Mutating a nanobody against KhpA

The target is the RNA-binding protein KhpA from the Patescibacteria group.

Target sequence: MATKSDDQVFLENLIKGLVEHPDDVKVDRKVDEMGVLLTLRVHADDMGQIIGKGGNTARAIRSLLRIVGLRGNARVNLKIEEPEGGRRAPAAATEAAKPNVDEALGDL

Starting nanobody, numbered sequentially along its chain: QVQLVESGGALVQPGGSLRLSCAASGFSLSDMDARWYRQAPGKEREWVAGMNDDGSFTSYEDSVKGRFTISRDDARNTVYLQMNSLKPEDTAVYYCNVFGNLEYWGQGTQVTVSS

Predicted structure:
Amino acid sequence: MATKSDDQVFLENLIKGLVEHPDDVKVDRKVDEMGVLLTLRVHADDMGQIIGKGGNTARAIRSLLRIVGLRGNARVNLKIEEPEGGRRAPAAATEAAKPNVDEALGDL
Amino acid sequence: QVQLVESGGALVQPGGSLRLSCAASGFSLSDMDARWYRQAPGKEREWVAGMNDDGSFTSYEDSVKGRFTISRDDARNTVYLQMNSLKPEDTAVYYCNVFGNLEYWGQGTQVTVSS
Repeated sequence: MATKSDDQVFLENLIKGLVEHPDDVKVDRKVDEMGVLLTLRVHADDMGQIIGKGGNTARAIRSLLRIVGLRGNARVNLKIEEPEGGRRAPAAATEAAKPNVDEALGDL
Repeated sequence: QVQLVESGGALVQPGGSLRLSCAASGFSLSDMDARWYRQAPGKEREWVAGMNDDGSFTSYEDSVKGRFTISRDDARNTVYLQMNSLKPEDTAVYYCNVFGNLEYWGQGTQVTVSS
């Protein structure tokens, strides 16, 4: 039986409990030179819940993940990925092109 | 207004130095991971250096270790990449990427190392 890592399972369960679309929650895990990177994707309508006012919710999530990582002697880093159609997605982002010229939407 | 803007790219001779800046407006870089990537003509983007959200850990791609240093300045809300002993192989567009709340990318800054 394959066993998911504690950090990944923790994040999945936490986020699924916070969002309106738990079936769209995806967490990818990789280990690189910076430690464990958990990449979280959620439904576009749930992004505000995950970020929170002033980023307070995302900050709390990162603090909890740091505690989980300490139990496993790992640095756990969180990346929250923009969903397609949430913010303006660059047309060529998937071909290694960056949103280098897609200009962030002008905000008020 | 929210934006992430890179600067400092230039044409330099081999052996030279450059400092790239990645300045954030409208959000704080504290609590965010910071990474530098580069993309040479005809090649895929590659990771160059990274710093975790509290600045306590940094790491570098093997070919730049000892020559490049990532740092941050909270007072200026800016991440830097100090590049020393530059080689023609370092020629690329350099991109700043930060994430933690949302993910942001800069537009890229061109570094060219040539005689």

Nothing here has been tested at the bench, so every structure and every change in binding is a model's prediction.

The first round applies p.Asp31Gly + p.Phe57Tyr, and the model suggests that affinity stays about where it was. In the binder's CDR1, Gly31 gives up a salt bridge to target Arg59 but keeps the backbone hydrogen bond to target Arg62. In CDR2, Tyr57 still rests against target Met34 and Arg75, and trades packing on target Glu33 for a hydrogen bond to its backbone. Loss and gain may cancel. The starting design remains the current lead.

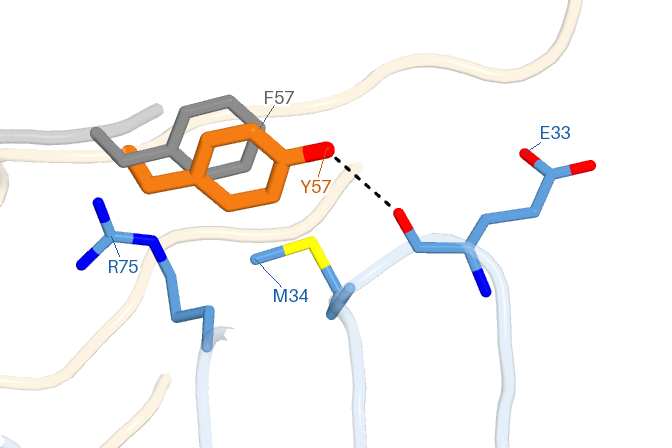
The site of p.Phe57Tyr, with the old side chain in gray, the new one in orange, and target Glu33, Met34 and Arg75 in blue. These views use one predicted model apiece and draw its polar contacts as dashes; the text goes by what most predictions agree on, which may be fewer bonds.

Versus the current lead, p.Asp31Asn + p.Arg35Trp is predicted to bind far worse. The variant has no reliable placement on the target. Both CDR1 mutations remove charges that formed salt bridges, from binder Asp31 to target Arg59 and from binder Arg35 to target Asp32. Since glycine was tolerated at 31, suspicion leans toward the bulky tryptophan, though neither mutation is tested alone. The pair is dropped.

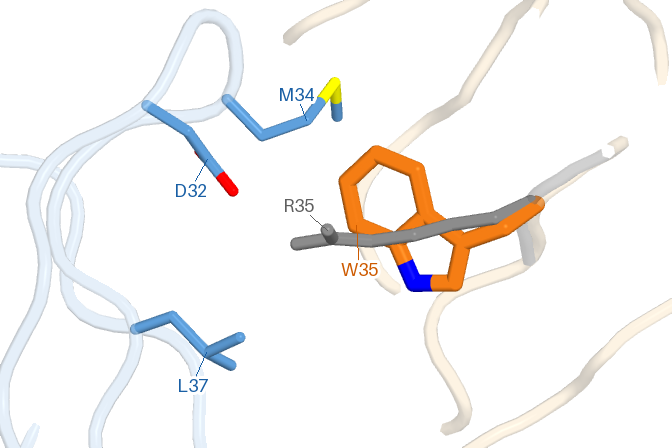
Binder p.Arg35Trp, laid onto the earlier design's pose, beside target Asp32, Met34 and Leu37.

The next round evaluates p.Ser30Glu + p.Asp33Gln, and the result is a tighter predicted binder. Position 30 in CDR1 has no lasting target contact before or after. Binder Asp33 merely leaned on target Asn77, whereas the longer, neutral Gln33 hydrogen-bonds to it. That pairing of amides plausibly helps, although the pose also shifts and binder Asp31 loses its backbone bond to target Arg62. Both mutations enter the current lead.

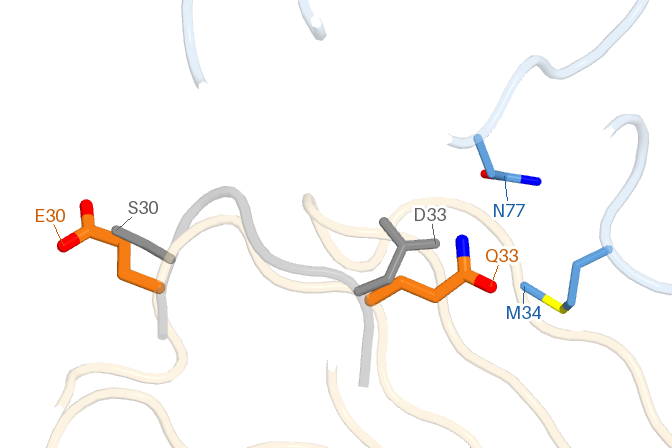
Binder p.Asp33Gln and p.Ser30Glu, shown with target Met34 and Asn77.

Modeled next is p.Ser28Thr + p.Tyr104His, which appears to enhance binding. Neither position, in CDR1 and CDR3 respectively, holds a steady contact in either form, so any effect is probably indirect. As the pose adjusts, binder Asp31 regains its backbone bond to target Arg62, binder Gln33 meets target Met34, and framework Arg45 reaches target Ala92, while framework Trp47 leaves Met34. This variant becomes the current lead.

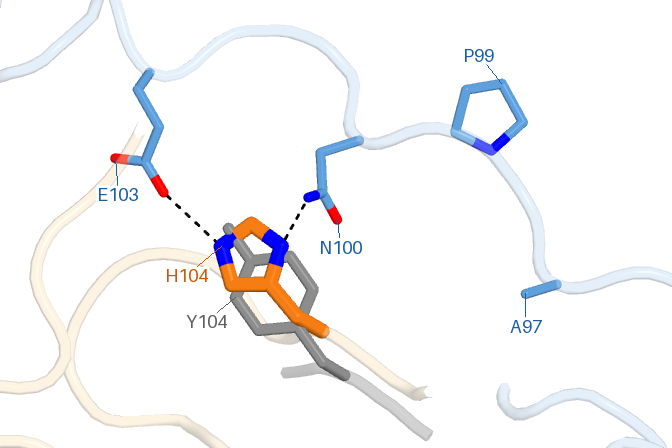
The site of p.Tyr104His, with target Ala97, Pro99, Asn100 and Glu103.

The model suggests that p.Gly26Asn + p.Asp54Ser leaves affinity essentially unchanged. Binder position 26 in CDR1 makes no persistent contact either way. In CDR2, Asp54 only grazed target Arg66, and serine lets go of it. Binder Arg45 also slips off target Ala92, so both contacts seem dispensable here. The current lead stands.

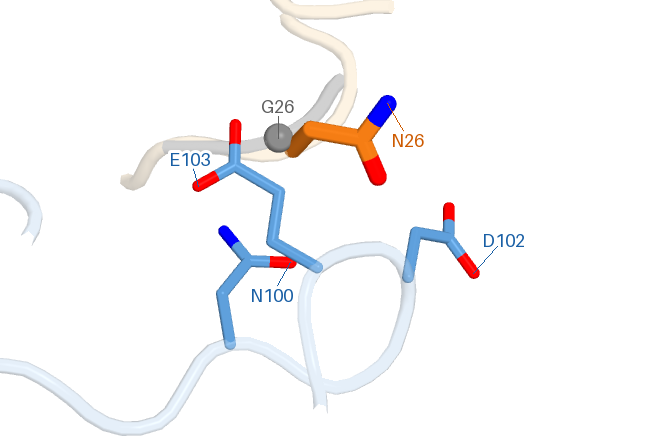
Binder p.Gly26Asn near target Asn100, Asp102 and Glu103, with the old binder laid onto the new pose.

Against the current lead, p.Gly100Met + p.Glu103Tyr is expected to bind much more weakly. No dependable pose emerges. In CDR3, Gly100 made a backbone hydrogen bond to target Arg62, and Glu103 formed a salt bridge with target Lys79. Methionine may crowd a close backbone approach, and tyrosine cannot supply the negative charge. Either could be responsible, and neither is kept.

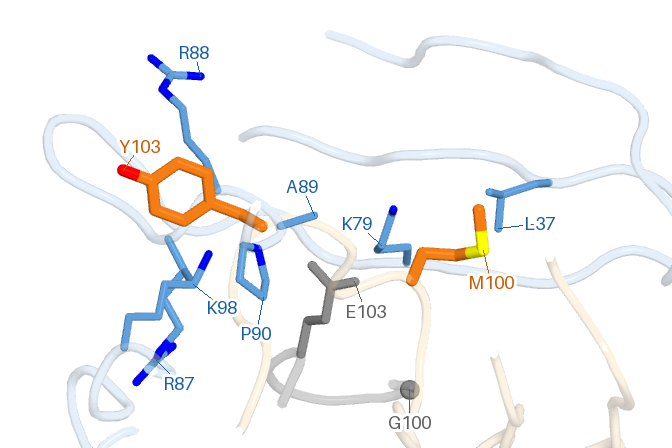
Binder p.Gly100Met and p.Glu103Tyr, laid onto the earlier design's pose, with target residues including Leu37, Lys79 and Arg87.

With p.Phe27Gly + p.Gly100Tyr under evaluation, the prediction is a far looser binder. The model cannot settle on a complex. Binder Phe27 had no steady target contact, but an aromatic ring there often supports the fold of CDR1. Tyrosine is the second large side chain tried at binder position 100, and both results fit a shortage of room near target Arg62, though each involves another mutation. The current lead is unchanged.

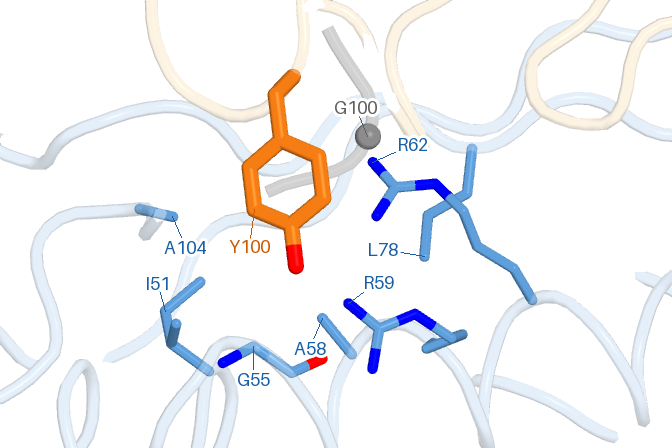
The site of p.Gly100Tyr, with target residues including Ile51, Ala58, Arg59 and Arg62.

This round models p.Asp31Arg + p.Phe99Ala, and it appears to impair binding severely. The binding geometry becomes uncertain. Binder Arg31 would put a positive charge where aspartate paired with target Arg59. Meanwhile, alanine removes the CDR3 ring that lay against Leu37, Leu78 and Lys79 on the target's strands. Repulsion and lost hydrophobic contact are both reasonable explanations, and the variant is set aside.

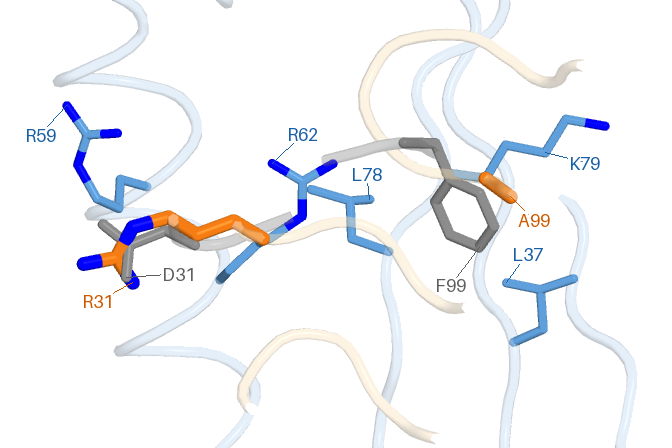
Binder p.Phe99Ala and p.Asp31Arg, with target Leu37, Arg59, Arg62, Leu78 and Lys79.

According to the model, p.Asn52Val + p.Glu103Asp lowers affinity sharply. In CDR2, Asn52 brushed target Met34, Arg75 and Asn77, while valine packs against Arg75. Binder Asp103 keeps the salt bridge to target Lys79 and adds a backbone hydrogen bond with target Ile80. The pose moves, separating binder Gln33 from target Met34 and binder Arg45 from target Ala92, but these contacts do not explain so large a drop. Neither mutation is retained.

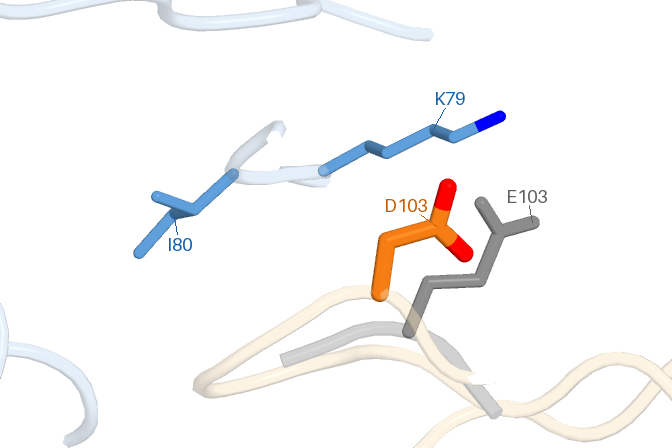
The site of p.Glu103Asp, with target Lys79 and Ile80.

Relative to the current lead, p.Arg35Ala + p.Asn101Tyr binds far worse in the prediction. Binder Ala35 loses both the salt bridge to target Asp32 and the packing on target Met34. In CDR3, Tyr101 exchanges a hydrogen bond to target Arg62 for contact with target Ile51, Gly55 and Ala58. The added packing apparently cannot make up for the lost polar interactions. The current lead keeps its arginine and asparagine.

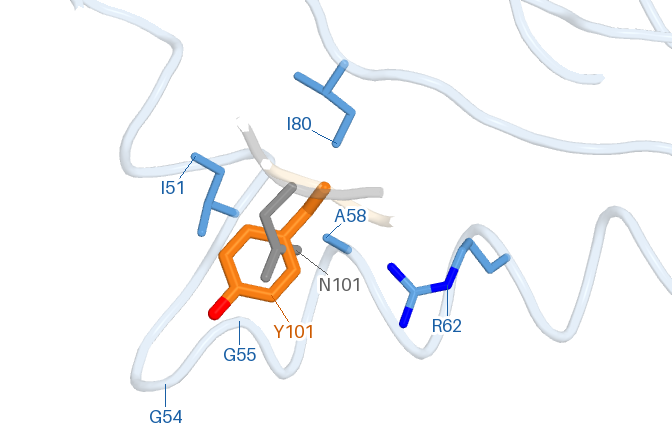
Binder p.Asn101Tyr among target residues including Ile51, Gly55, Ala58 and Arg62.

Next comes p.Asn52Ala + p.Ser56Asp, giving a binder computed to be about as tight as the current lead. In CDR2, Ala52 packs against target Arg75, Asp56 loses serine's faint contact with it, and neighboring Asp54 gains a salt bridge to it. Asparagine at binder position 52 therefore seems replaceable, although this does not clear the earlier valine. Without a net gain, the pair is not adopted.

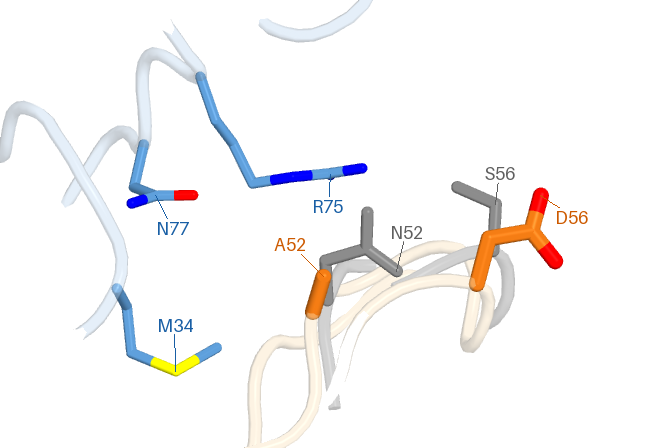
Binder p.Asn52Ala and p.Ser56Asp, with target Met34, Arg75 and Asn77.

The model now takes p.Phe99Lys + p.His104Tyr, which appears to weaken binding greatly. No convincing pose is found. Tyrosine at binder position 104 restores a residue present in earlier, well-placed designs, so Lys99 is the likelier cause. It would bring a positive charge to target Leu37 and Leu78, beside the already positive target Lys79. The variant is discarded.

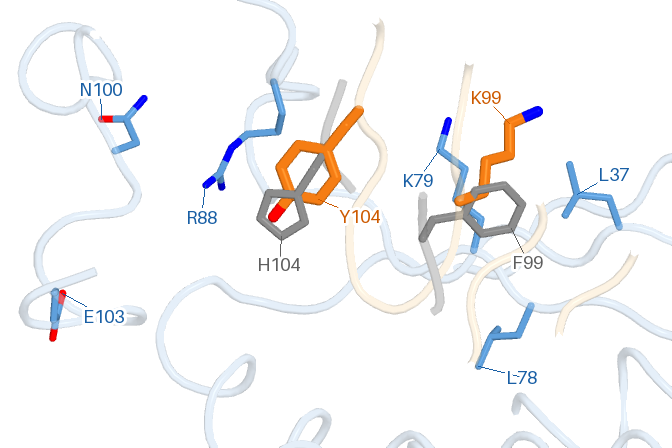
Binder p.Phe99Lys and p.His104Tyr, with target residues including Leu37, Leu78 and Lys79.

The model suggests that p.Asp31Tyr + p.Met51Gly leaves affinity lower than before. Binder Tyr31 replaces the salt bridge to target Arg59 with a hydrogen bond and packing, and keeps the backbone bond to target Arg62. Binder position 51 in CDR2 only skims target Met34 in both forms. Lost charge alone is a poor explanation given the glycine result at 31, so tyrosine's bulk or a loosened CDR2 may matter. The current lead holds.

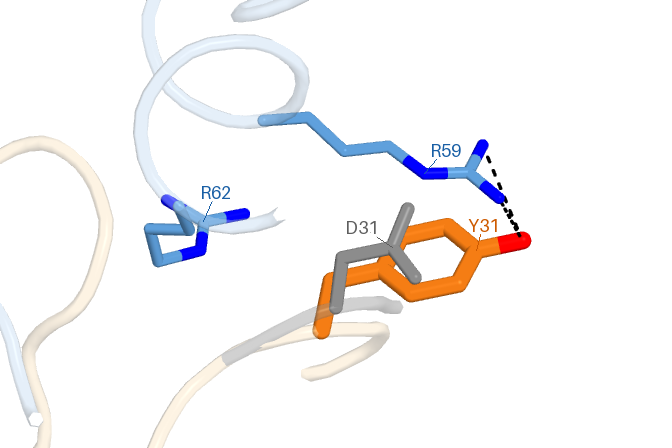
The site of p.Asp31Tyr, with target Arg59 and Arg62.

Compared with the current lead, p.Phe27Lys + p.Phe99Tyr is predicted to bind much worse. The complex cannot be placed with confidence. Tyrosine adds only a hydroxyl at binder position 99, but that group may be hard to accommodate against target Leu37 and Leu78. Losing binder Phe27 could also unsettle CDR1, so the blame cannot be assigned. Both phenylalanines stay.

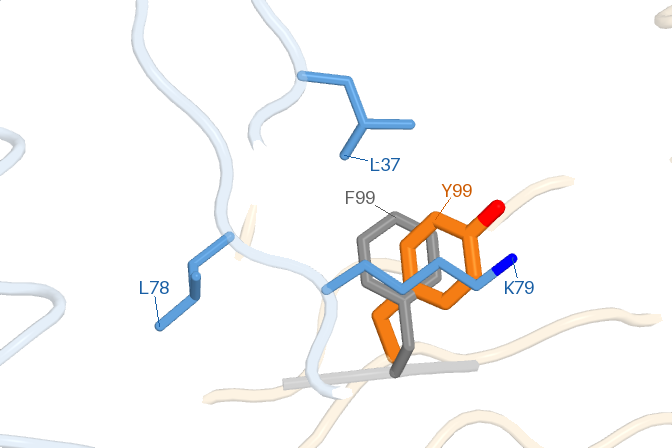
The site of p.Phe99Tyr, with target Leu37, Leu78 and Lys79.

Evaluating p.Asn101Asp + p.Glu103Asp yields a far looser predicted binder. Binder Asp101 touches target Ile51 and loses the hydrogen bond to target Arg62, despite their opposite charges. Binder Asp103 again keeps its salt bridge to target Lys79, and binder Gln33 again leaves target Met34. Both variants carrying Asp103 fare badly, hinting that glutamate's extra length matters as well as its charge. The pair is not carried forward.

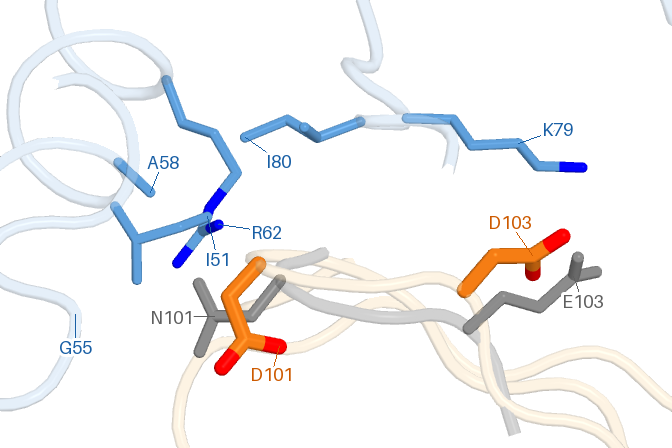
Binder p.Asn101Asp and p.Glu103Asp, with target residues including Ile51, Arg62, Lys79 and Ile80.

What is modeled here is p.Met51Leu + p.Leu102Gly, and it appears to strengthen binding. Binder Leu51, like methionine, hardly contacts target Met34. In CDR3, Leu102 was resting on target Glu82. With glycine there, binder positions 100 and 102 both form backbone-to-backbone hydrogen bonds with target Ile80, and binder Asn101 settles against target Ile51. Removing the side chain may let the loop lie along the strand, outweighing the loss of binder Asp31's backbone bond to target Arg62, though Leu51 could contribute too. Both mutations join the current lead.

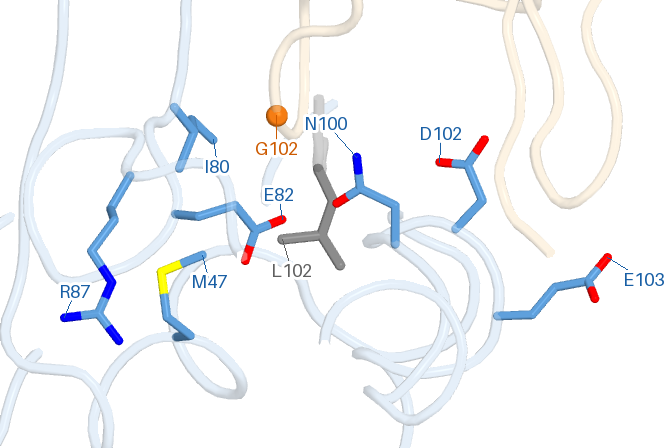
The site of p.Leu102Gly, with target residues including Met47, Ile80 and Glu82.

The model suggests that p.Asp31Trp + p.Ser59Val reduces affinity greatly. Binder Trp31 packs against target Arg59 but forms no salt bridge. In CDR2, Val59 touches target Met34 and lacks the hydroxyl with which serine bonded to the backbone of target Glu33. Two polar interactions give way to nonpolar contact, probably a poor trade on this charged surface. The current lead is retained.

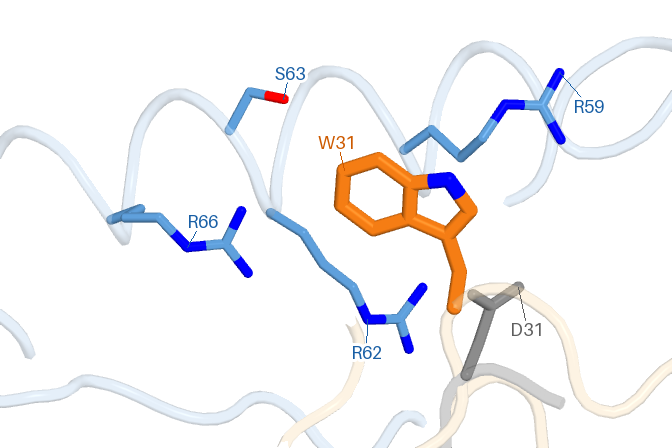
The site of p.Asp31Trp, with target Arg59, Arg62, Ser63 and Arg66.

The best design overall carries p.Ser28Thr + p.Ser30Glu + p.Asp33Gln + p.Met51Leu + p.Leu102Gly + p.Tyr104His. It is predicted to bind far better than the starting nanobody, with a confidently modeled interface.

Final sequence: QVQLVESGGALVQPGGSLRLSCAASGFTLEDMQARWYRQAPGKEREWVAGLNDDGSFTSYEDSVKGRFTISRDDARNTVYLQMNSLKPEDTAVYYCNVFGNGEHWGQGTQVTVSS

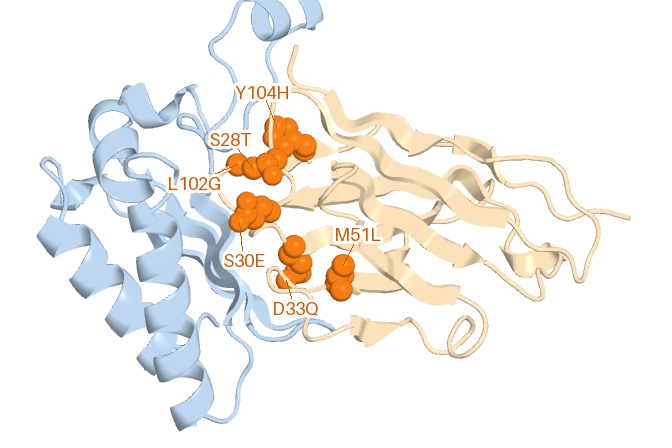
The final complex, with the target in pale blue, the binder in pale orange, and side chains that differ from the start as orange spheres.

Along the target's strands, the predictions favor a close-fitting CDR3. That means Phe99 against target Leu37 and Lys79, glycines at 100 and 102 whose backbones bond to target Ile80, and Glu103 reaching target Lys79, even with the like charge of target Glu81 nearby. Binder Gln33 supplies an amide for target Asn77.

On the target's helices, they favor binder Asn101 between Ile51 and Arg62, and aspartates at binder positions 31, 53 and 54, the first paired with Arg59 and the others with Arg66. The charges at 31 and 54 seem negotiable, as variants lacking them held level. At the target's loops, they favor binder Arg35 for Asp32, a Ser59 hydroxyl for the Glu33 backbone, and aromatic packing from Trp47 on Glu33 and from Phe57 on Met34 and Arg75.

The predictions disfavor bulky or positive residues at binder position 31, large side chains at 100, shortening Glu103, and replacing Phe27, Arg35, Phe99 or Asn101. Since mutations always come in pairs, these warnings rest on recurring patterns and are not isolated effects.